# Side-chain changes in a minibinder against mouse EphA10

The target was the ligand-binding domain of mouse Ephrin type-A receptor 10 (EphA10): EVILLDSKASQAELGWTALPSTGWEEISGVDEHDRPIRTYQVCNVLEPNQDNWLQTGWISRGRGQRIFVELQFTLRDCSSIPGATGTCKETFNAYYLETETDLGRGRPRLGGNRPRKIDTIAADESFTQGDLGERKMKLNTEVREIGPLSRQGFHLAFQDVGACVALVSVRVYYKQCRATVR

The starting design was a 78-residue minibinder: GPDNKELYAMYRENRKDVAAAEKELAELQQQLAYLLEYDPGDKEKIKALRAAIKKVLKVLNKYLLMQDMLEAILNRSQ

The site spanned several target strands and their adjoining loops. The binder's second helix made most of the contacts, running from target L46, E47 and P82, across a patch around Q41 and A166, to M137 and L139. The binder's N-terminal loop and first helix met the target's acidic stretch around D31 and E32. All structures and binding outcomes here were computed predictions, and none was measured in the lab.

## N61W and D68Y

The first candidate put aromatics at two polar positions in the second helix. Binder N61 had hydrogen-bonded to the backbone of target P82, while D68 had formed a salt bridge with target R76 and touched M137.

Relative to the starting design, the pair made a far poorer predicted binder. No reliable pose emerged. Trading two polar interactions for bulky rings was a plausible cause, though neither change was isolated.

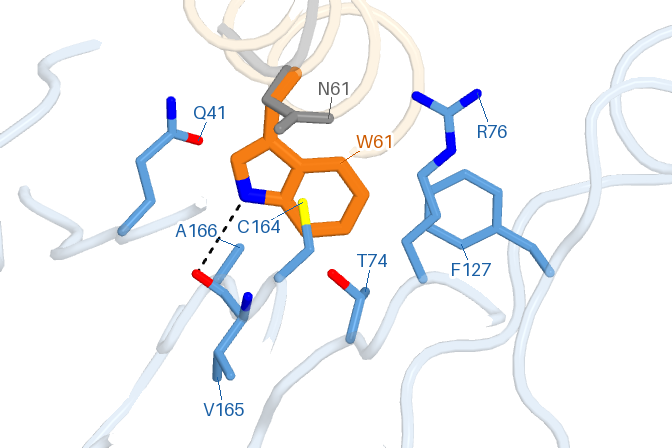
N61W near target Q41, T74, R76 and C164, with the old binder laid onto the new pose (old side chain gray, new one orange, target residues blue). In every panel, a dashed line is a polar contact in that particular model; some don't hold up in repeat predictions, and the text doesn't count them.

## D3S and N4Q

In the binder's N-terminal loop, D3 had grazed target E32 and D34, and N4 had hydrogen-bonded to the target D31 backbone and rested against E32.

The variant's predicted affinity decreased. Neither new residue held a lasting contact, and the pose shifted, bringing binder M10 against target R35 and I37. The altered loop may have seated the binder less well.

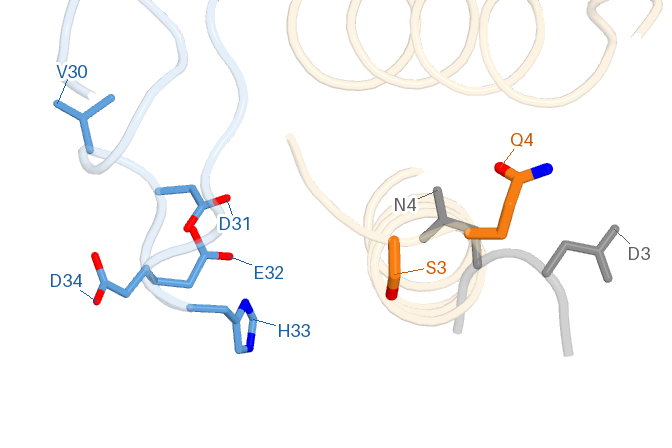
D3S and N4Q beside target V30 through D34.

## N4Q

This candidate lengthened binder N4 by one methylene, altering only the residue that had engaged target D31 and E32.

Predicted binding was preserved. Q4 found no stable partner, while binder P2 and L7 reached target P36. The hydrogen bond to D31 therefore appeared dispensable. The starting sequence remained the working design.

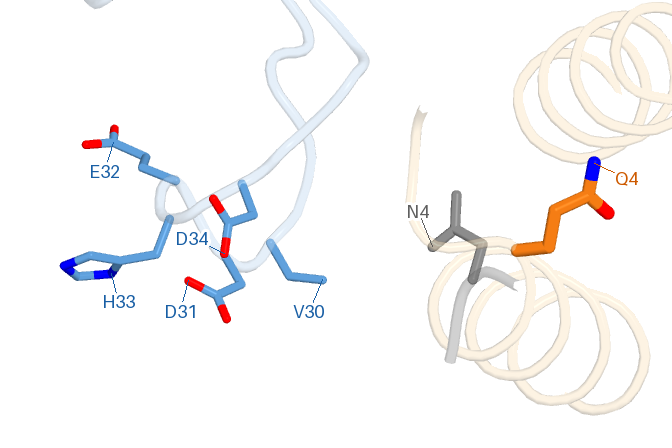
N4Q beside target V30 through D34.

## E6I and R76A

Binder E6, in the first helix, had touched target V30. Binder R76, near the C-terminus, had paired with target E32 and touched L139, but also sat near the positive charge of target K8.

Together the changes made a better predicted binder and entered the working design. I6 lay against target D31 and E32, A76 kept the L139 contact, and binder M69 gained target A166. Removing an acid from an acidic neighbourhood and a base from beside a lysine probably eased repulsion, although their shares could not be separated.

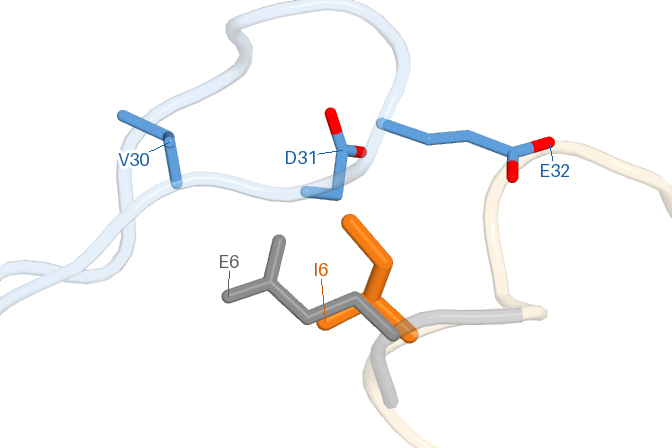
E6I with target V30, D31 and E32.

## N4Q and L35A

Neither binder N4, in the loop, nor L35, in the first helix, had a persistent target contact in the new working design.

The variant's predicted affinity decreased slightly. Q4 only brushed target E32, and A35 stayed out of contact. Binder K5 and I6 lost target E32 as binder D3 gained it, an exchange that did not clearly explain the decline.

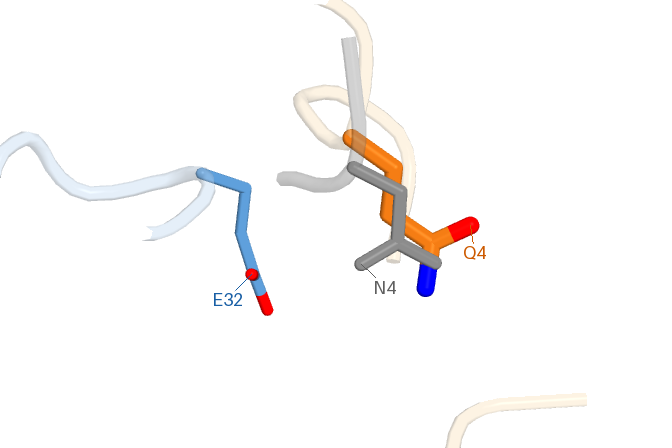
N4Q beside target E32.

## N61V, L65E and E71M

Binder N61 had bonded to the target P82 backbone, L65 had covered target Q41, V42 and C164 through A166, and binder E71 had skimmed target M137.

Predicted binding was impaired. V61 met target C43, V45, L46 and P82, and M71 met target K136 and M137. E65 stayed on its patch and hydrogen-bonded to the target A166 backbone. The cost of burying a carboxylate, or of losing the asparagine's hydrogen bond, may have outweighed these gains.

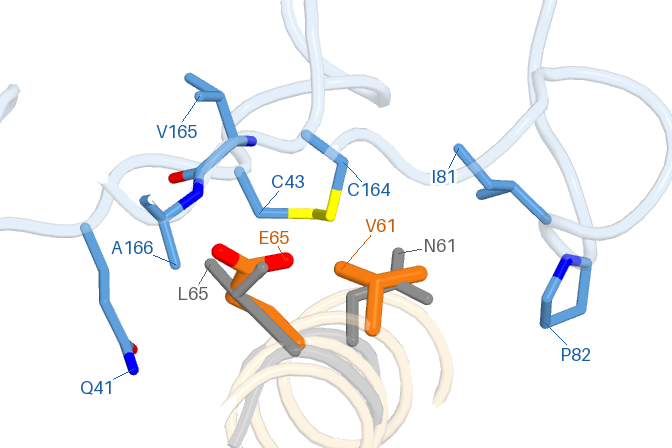
N61V and L65E among target Q41, C43, P82 and C164 through A166.

## L57H, L60K and M69L

Three hydrophobic residues of the second helix changed. L57 had touched target L46, P82 and G83, L60 had leaned on target P82, and M69 had reached target T39 and A166.

The result was a poorer predicted binder than the working design. H57 kept only L46, K60 scarcely reached P82, and L69 traded T39 for target V168. Weaker nonpolar cover over the proline ring was a likely contributor.

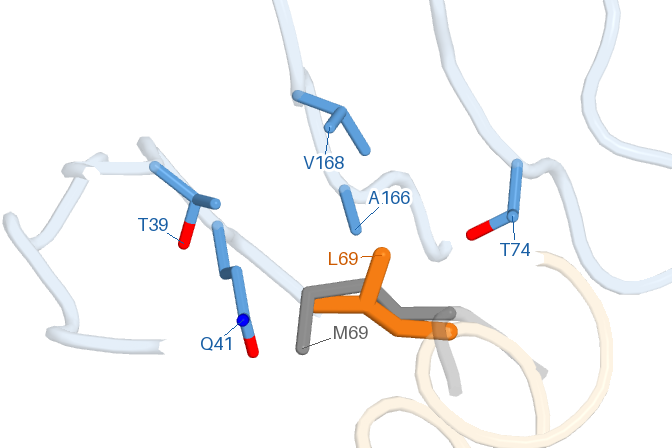
M69L with target T39, Q41, T74, A166 and V168.

## K54H

Binder K54, in the second helix, had lain against target L46 and formed a salt bridge with E47.

Predicted affinity was maintained, and the working design stayed as it was. H54 kept the L46 contact and hydrogen-bonded to E47, suggesting that a polar partner could serve there without a full positive charge.

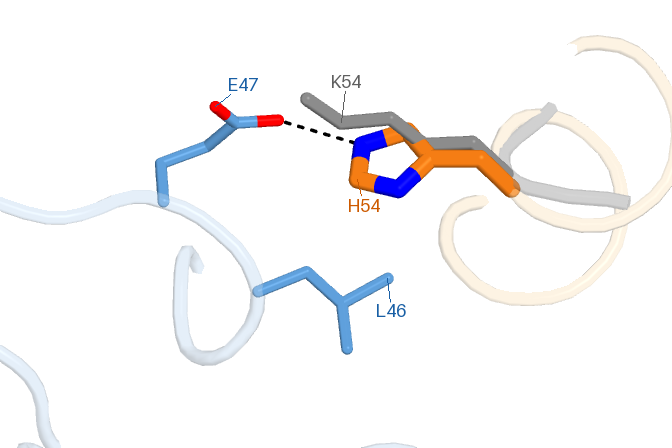
K54H beside target L46 and E47.

## K54L, N61F and D68M

This candidate made three polar binder residues hydrophobic. K54 and D68 had formed salt bridges with target E47 and R76, and N61 had bonded to the target P82 backbone.

Predicted binding was severely impaired. The binder took a different pose, with L54 near target N44, L46 and E47, F61 on target T74, M137 and C164 through A166, and M68 on target M137 and L139. The lost polar pairs may have set the helix's register, which less directional hydrophobic contacts could not do.

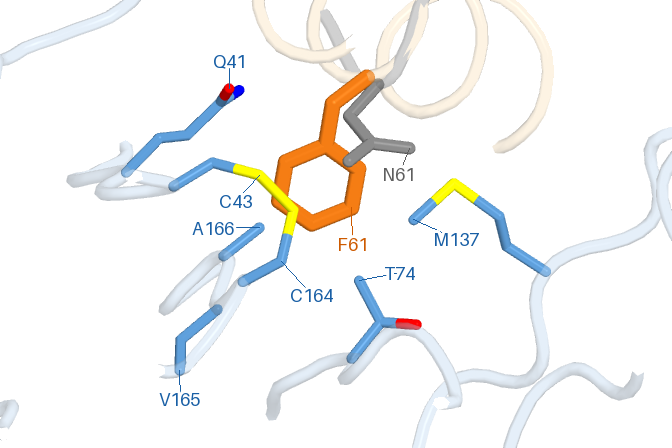
N61F near target T74, M137 and C164 through A166, with the old binder laid onto the new pose.

## D3M, L65S and I73Y

Binder D3 had lightly touched target H33 and R35, L65 had filled the patch around target Q41 and A166, and I73 had contacted target V168.

These changes made a poorer predicted binder. M3 lay along target D34 through P36, and Y73 added target I37. S65 hydrogen-bonded to target Q41 and touched C43 but no longer covered C164 through A166. Serine was probably too small and polar to replace leucine, though the other changes could have contributed.

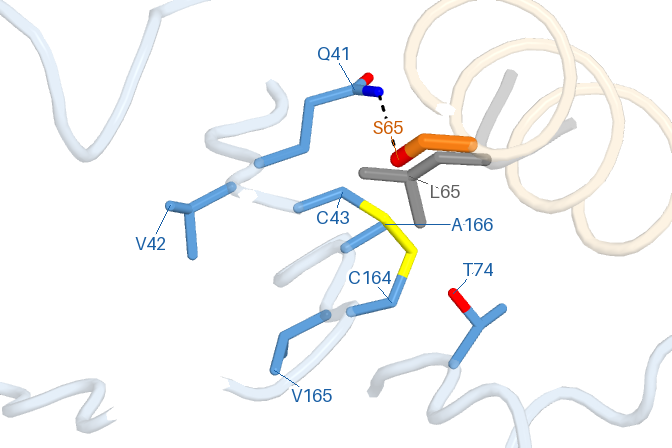
L65S with target Q41 through C43, T74 and C164 through A166.

## L35A

Binder L35, which had no regular contact with the target, was shortened to alanine on its own.

Predicted affinity increased, and the change joined the working design. A35 also stayed off the interface, but binder K5 and I6 left target E32 and made backbone hydrogen bonds to target D34. The effect was presumably indirect, and the contacts did not show how it arose. The comparison implied that N4Q had been a burden in the earlier pairing.

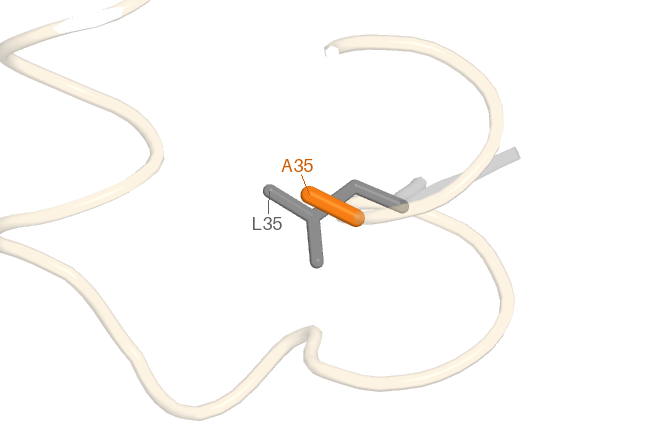
L35A, with no target residue close enough to be drawn.

## D3S

Binder D3 had made only glancing contact with target E32, H33 and D34.

Predicted binding was preserved, and the change was not kept. S3 hydrogen-bonded to target D34, while binder L64 lost target R76 and binder A72 lost target M137. The gains and losses may have cancelled.

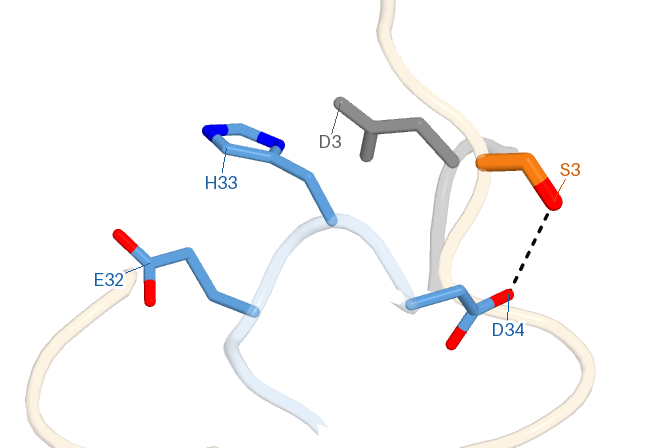
D3S beside target E32, H33 and D34.

## N4H, N61W and L64Y

Binder N4 had brushed target E32 and D34. In the second helix, N61 had bonded to the target P82 backbone, and L64 had rested on target R76 and P82.

The candidate was a poorer predicted binder than the working design. H4 bonded to the target E32 backbone and W61 met target C43, R76, I81 and P82, but Y64 held no contact, and binder L57 and L60 both lost P82. The larger rings may have pushed the helix off that loop.

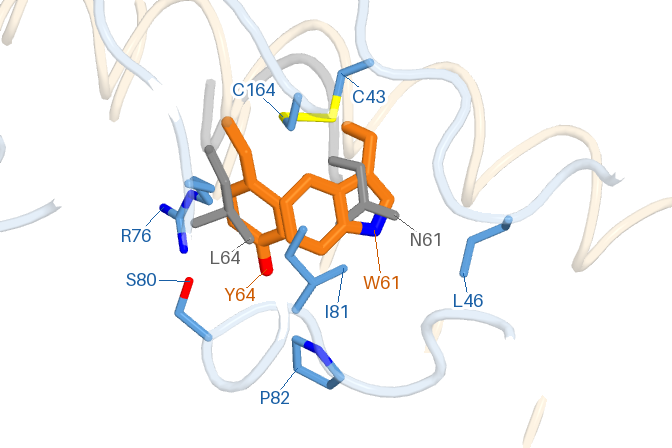
N61W and L64Y near target C43, R76, I81 and P82.

## I73L and S77G

Near the binder's C-terminus, I73 had contacted target D31, E32 and V168, and S77 had touched target E32.

Predicted affinity was maintained, leaving the working design unchanged. L73 and G77 both made only faint contacts, so close packing at these positions seemed to matter little.

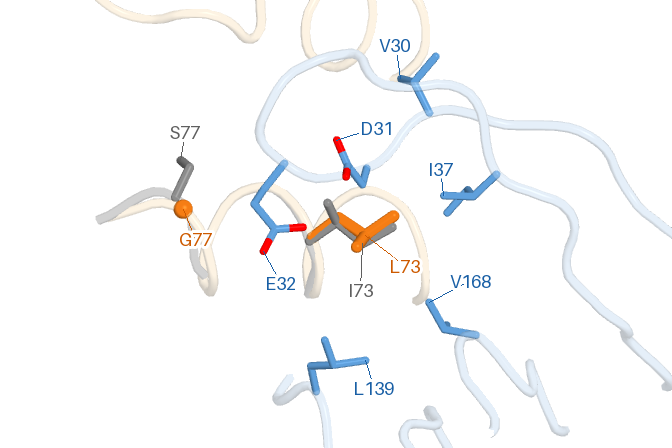
I73L and S77G near target D31, E32, I37, L139 and V168.

## N4Q and I73L

Binder N4 had sat at the fringe of target E32 and D34, and I73 against target D31, E32 and V168.

Predicted binding was preserved, and the pair was not adopted. Q4 had no consistent partner, and L73 grazed target I37, L139 and V168. Binder K5 and I6 lost their backbone bonds to target D34 while binder I6 and L7 gained target P36, suggesting that the N-terminus had several comparable arrangements.

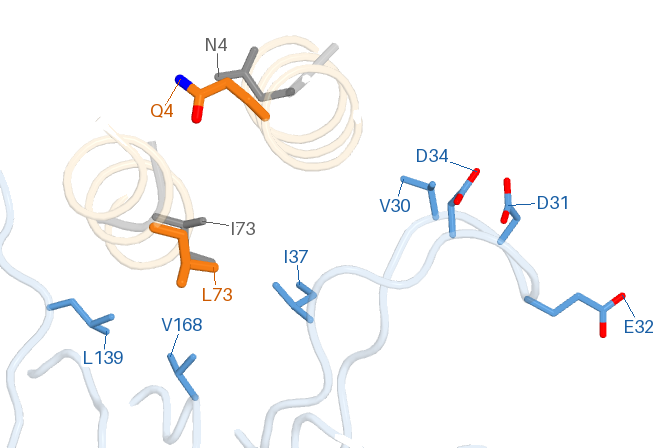
N4Q and I73L near target D31, E32, D34, I37 and V168.

## L57I and E71M

Binder L57 had spanned target L46, P82 and G83, while E71 had hardly reached target M137.

The changes made an equivalent predicted binder and were not carried forward. I57 retained L46 and P82, and M71 settled on M137. Unlike the earlier histidine, isoleucine kept the proline covered, which may explain why it was tolerated.

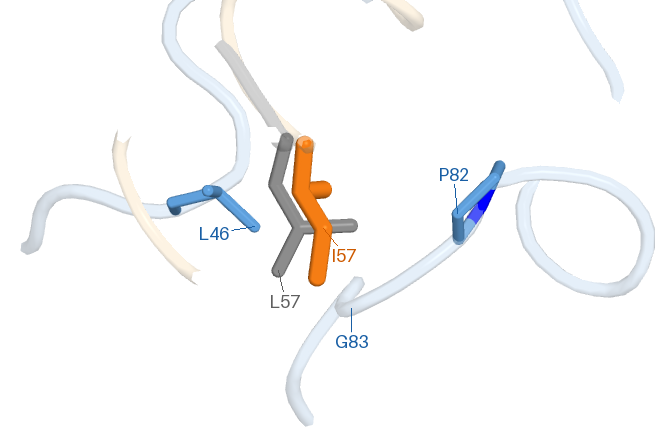
L57I with target L46, P82 and G83.

## K54H, I73L and S77G

Binder K54 had engaged target L46 and E47, I73 had touched target D31, E32 and V168, and S77 had met target E32.

Predicted affinity increased slightly, and all three changes were kept. H54 touched L46 and hydrogen-bonded to E47, L73 rested on D31, and G77 skimmed E32. Binder K58 lost its salt bridge to target E47. K54H and the C-terminal pair had each been neutral before, and the contacts offered no clear reason for the small combined gain.

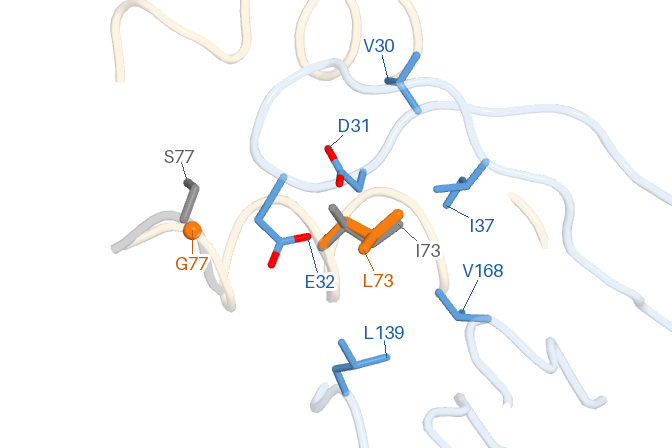
I73L and S77G near target V30, D31, E32 and V168.

## E6I, L35A, K54H, I73L, R76A and S77G together

The best design overall carried these six changes and was predicted to bind far better than the start: GPDNKILYAMYRENRKDVAAAEKELAELQQQLAYALEYDPGDKEKIKALRAAIHKVLKVLNKYLLMQDMLEALLNAGQ

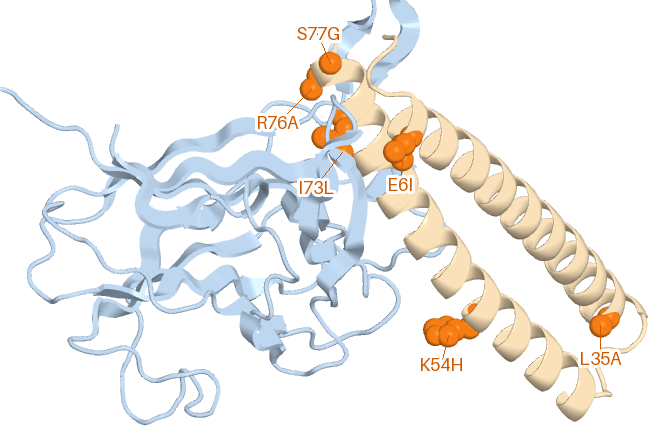
The whole final complex, with the target pale blue, the binder pale orange and side chains that differ from the start as orange spheres.

## What the predictions favored

The second helix carried the interface. The predictions favored aliphatic side chains at binder positions 57, 60 and 64 around target P82, and leucine at 65 on the patch formed by target Q41 and C164 through A166. They also favored two polar anchors, binder N61 for the target P82 backbone and binder D68 for target R76. Binder position 54 accepted lysine or histidine, each able to touch target L46 and bond to E47.

At the edges, they favored isoleucine at binder position 6 together with alanine at 76, which removed charges near like charges on the target. Alanine at binder position 35 helped without a direct contact. Binder positions 3, 4, 73 and 77 were more tolerant, though the effects depended on accompanying changes.

Among candidates with several simultaneous changes, the features to avoid were aromatics at binder positions 61, 64 or 68, hydrophobic replacements for the polar anchors, and polar or charged residues at 57, 60 or 65. None was tested alone, but every candidate carrying one was predicted to bind worse, even when it gained new contacts.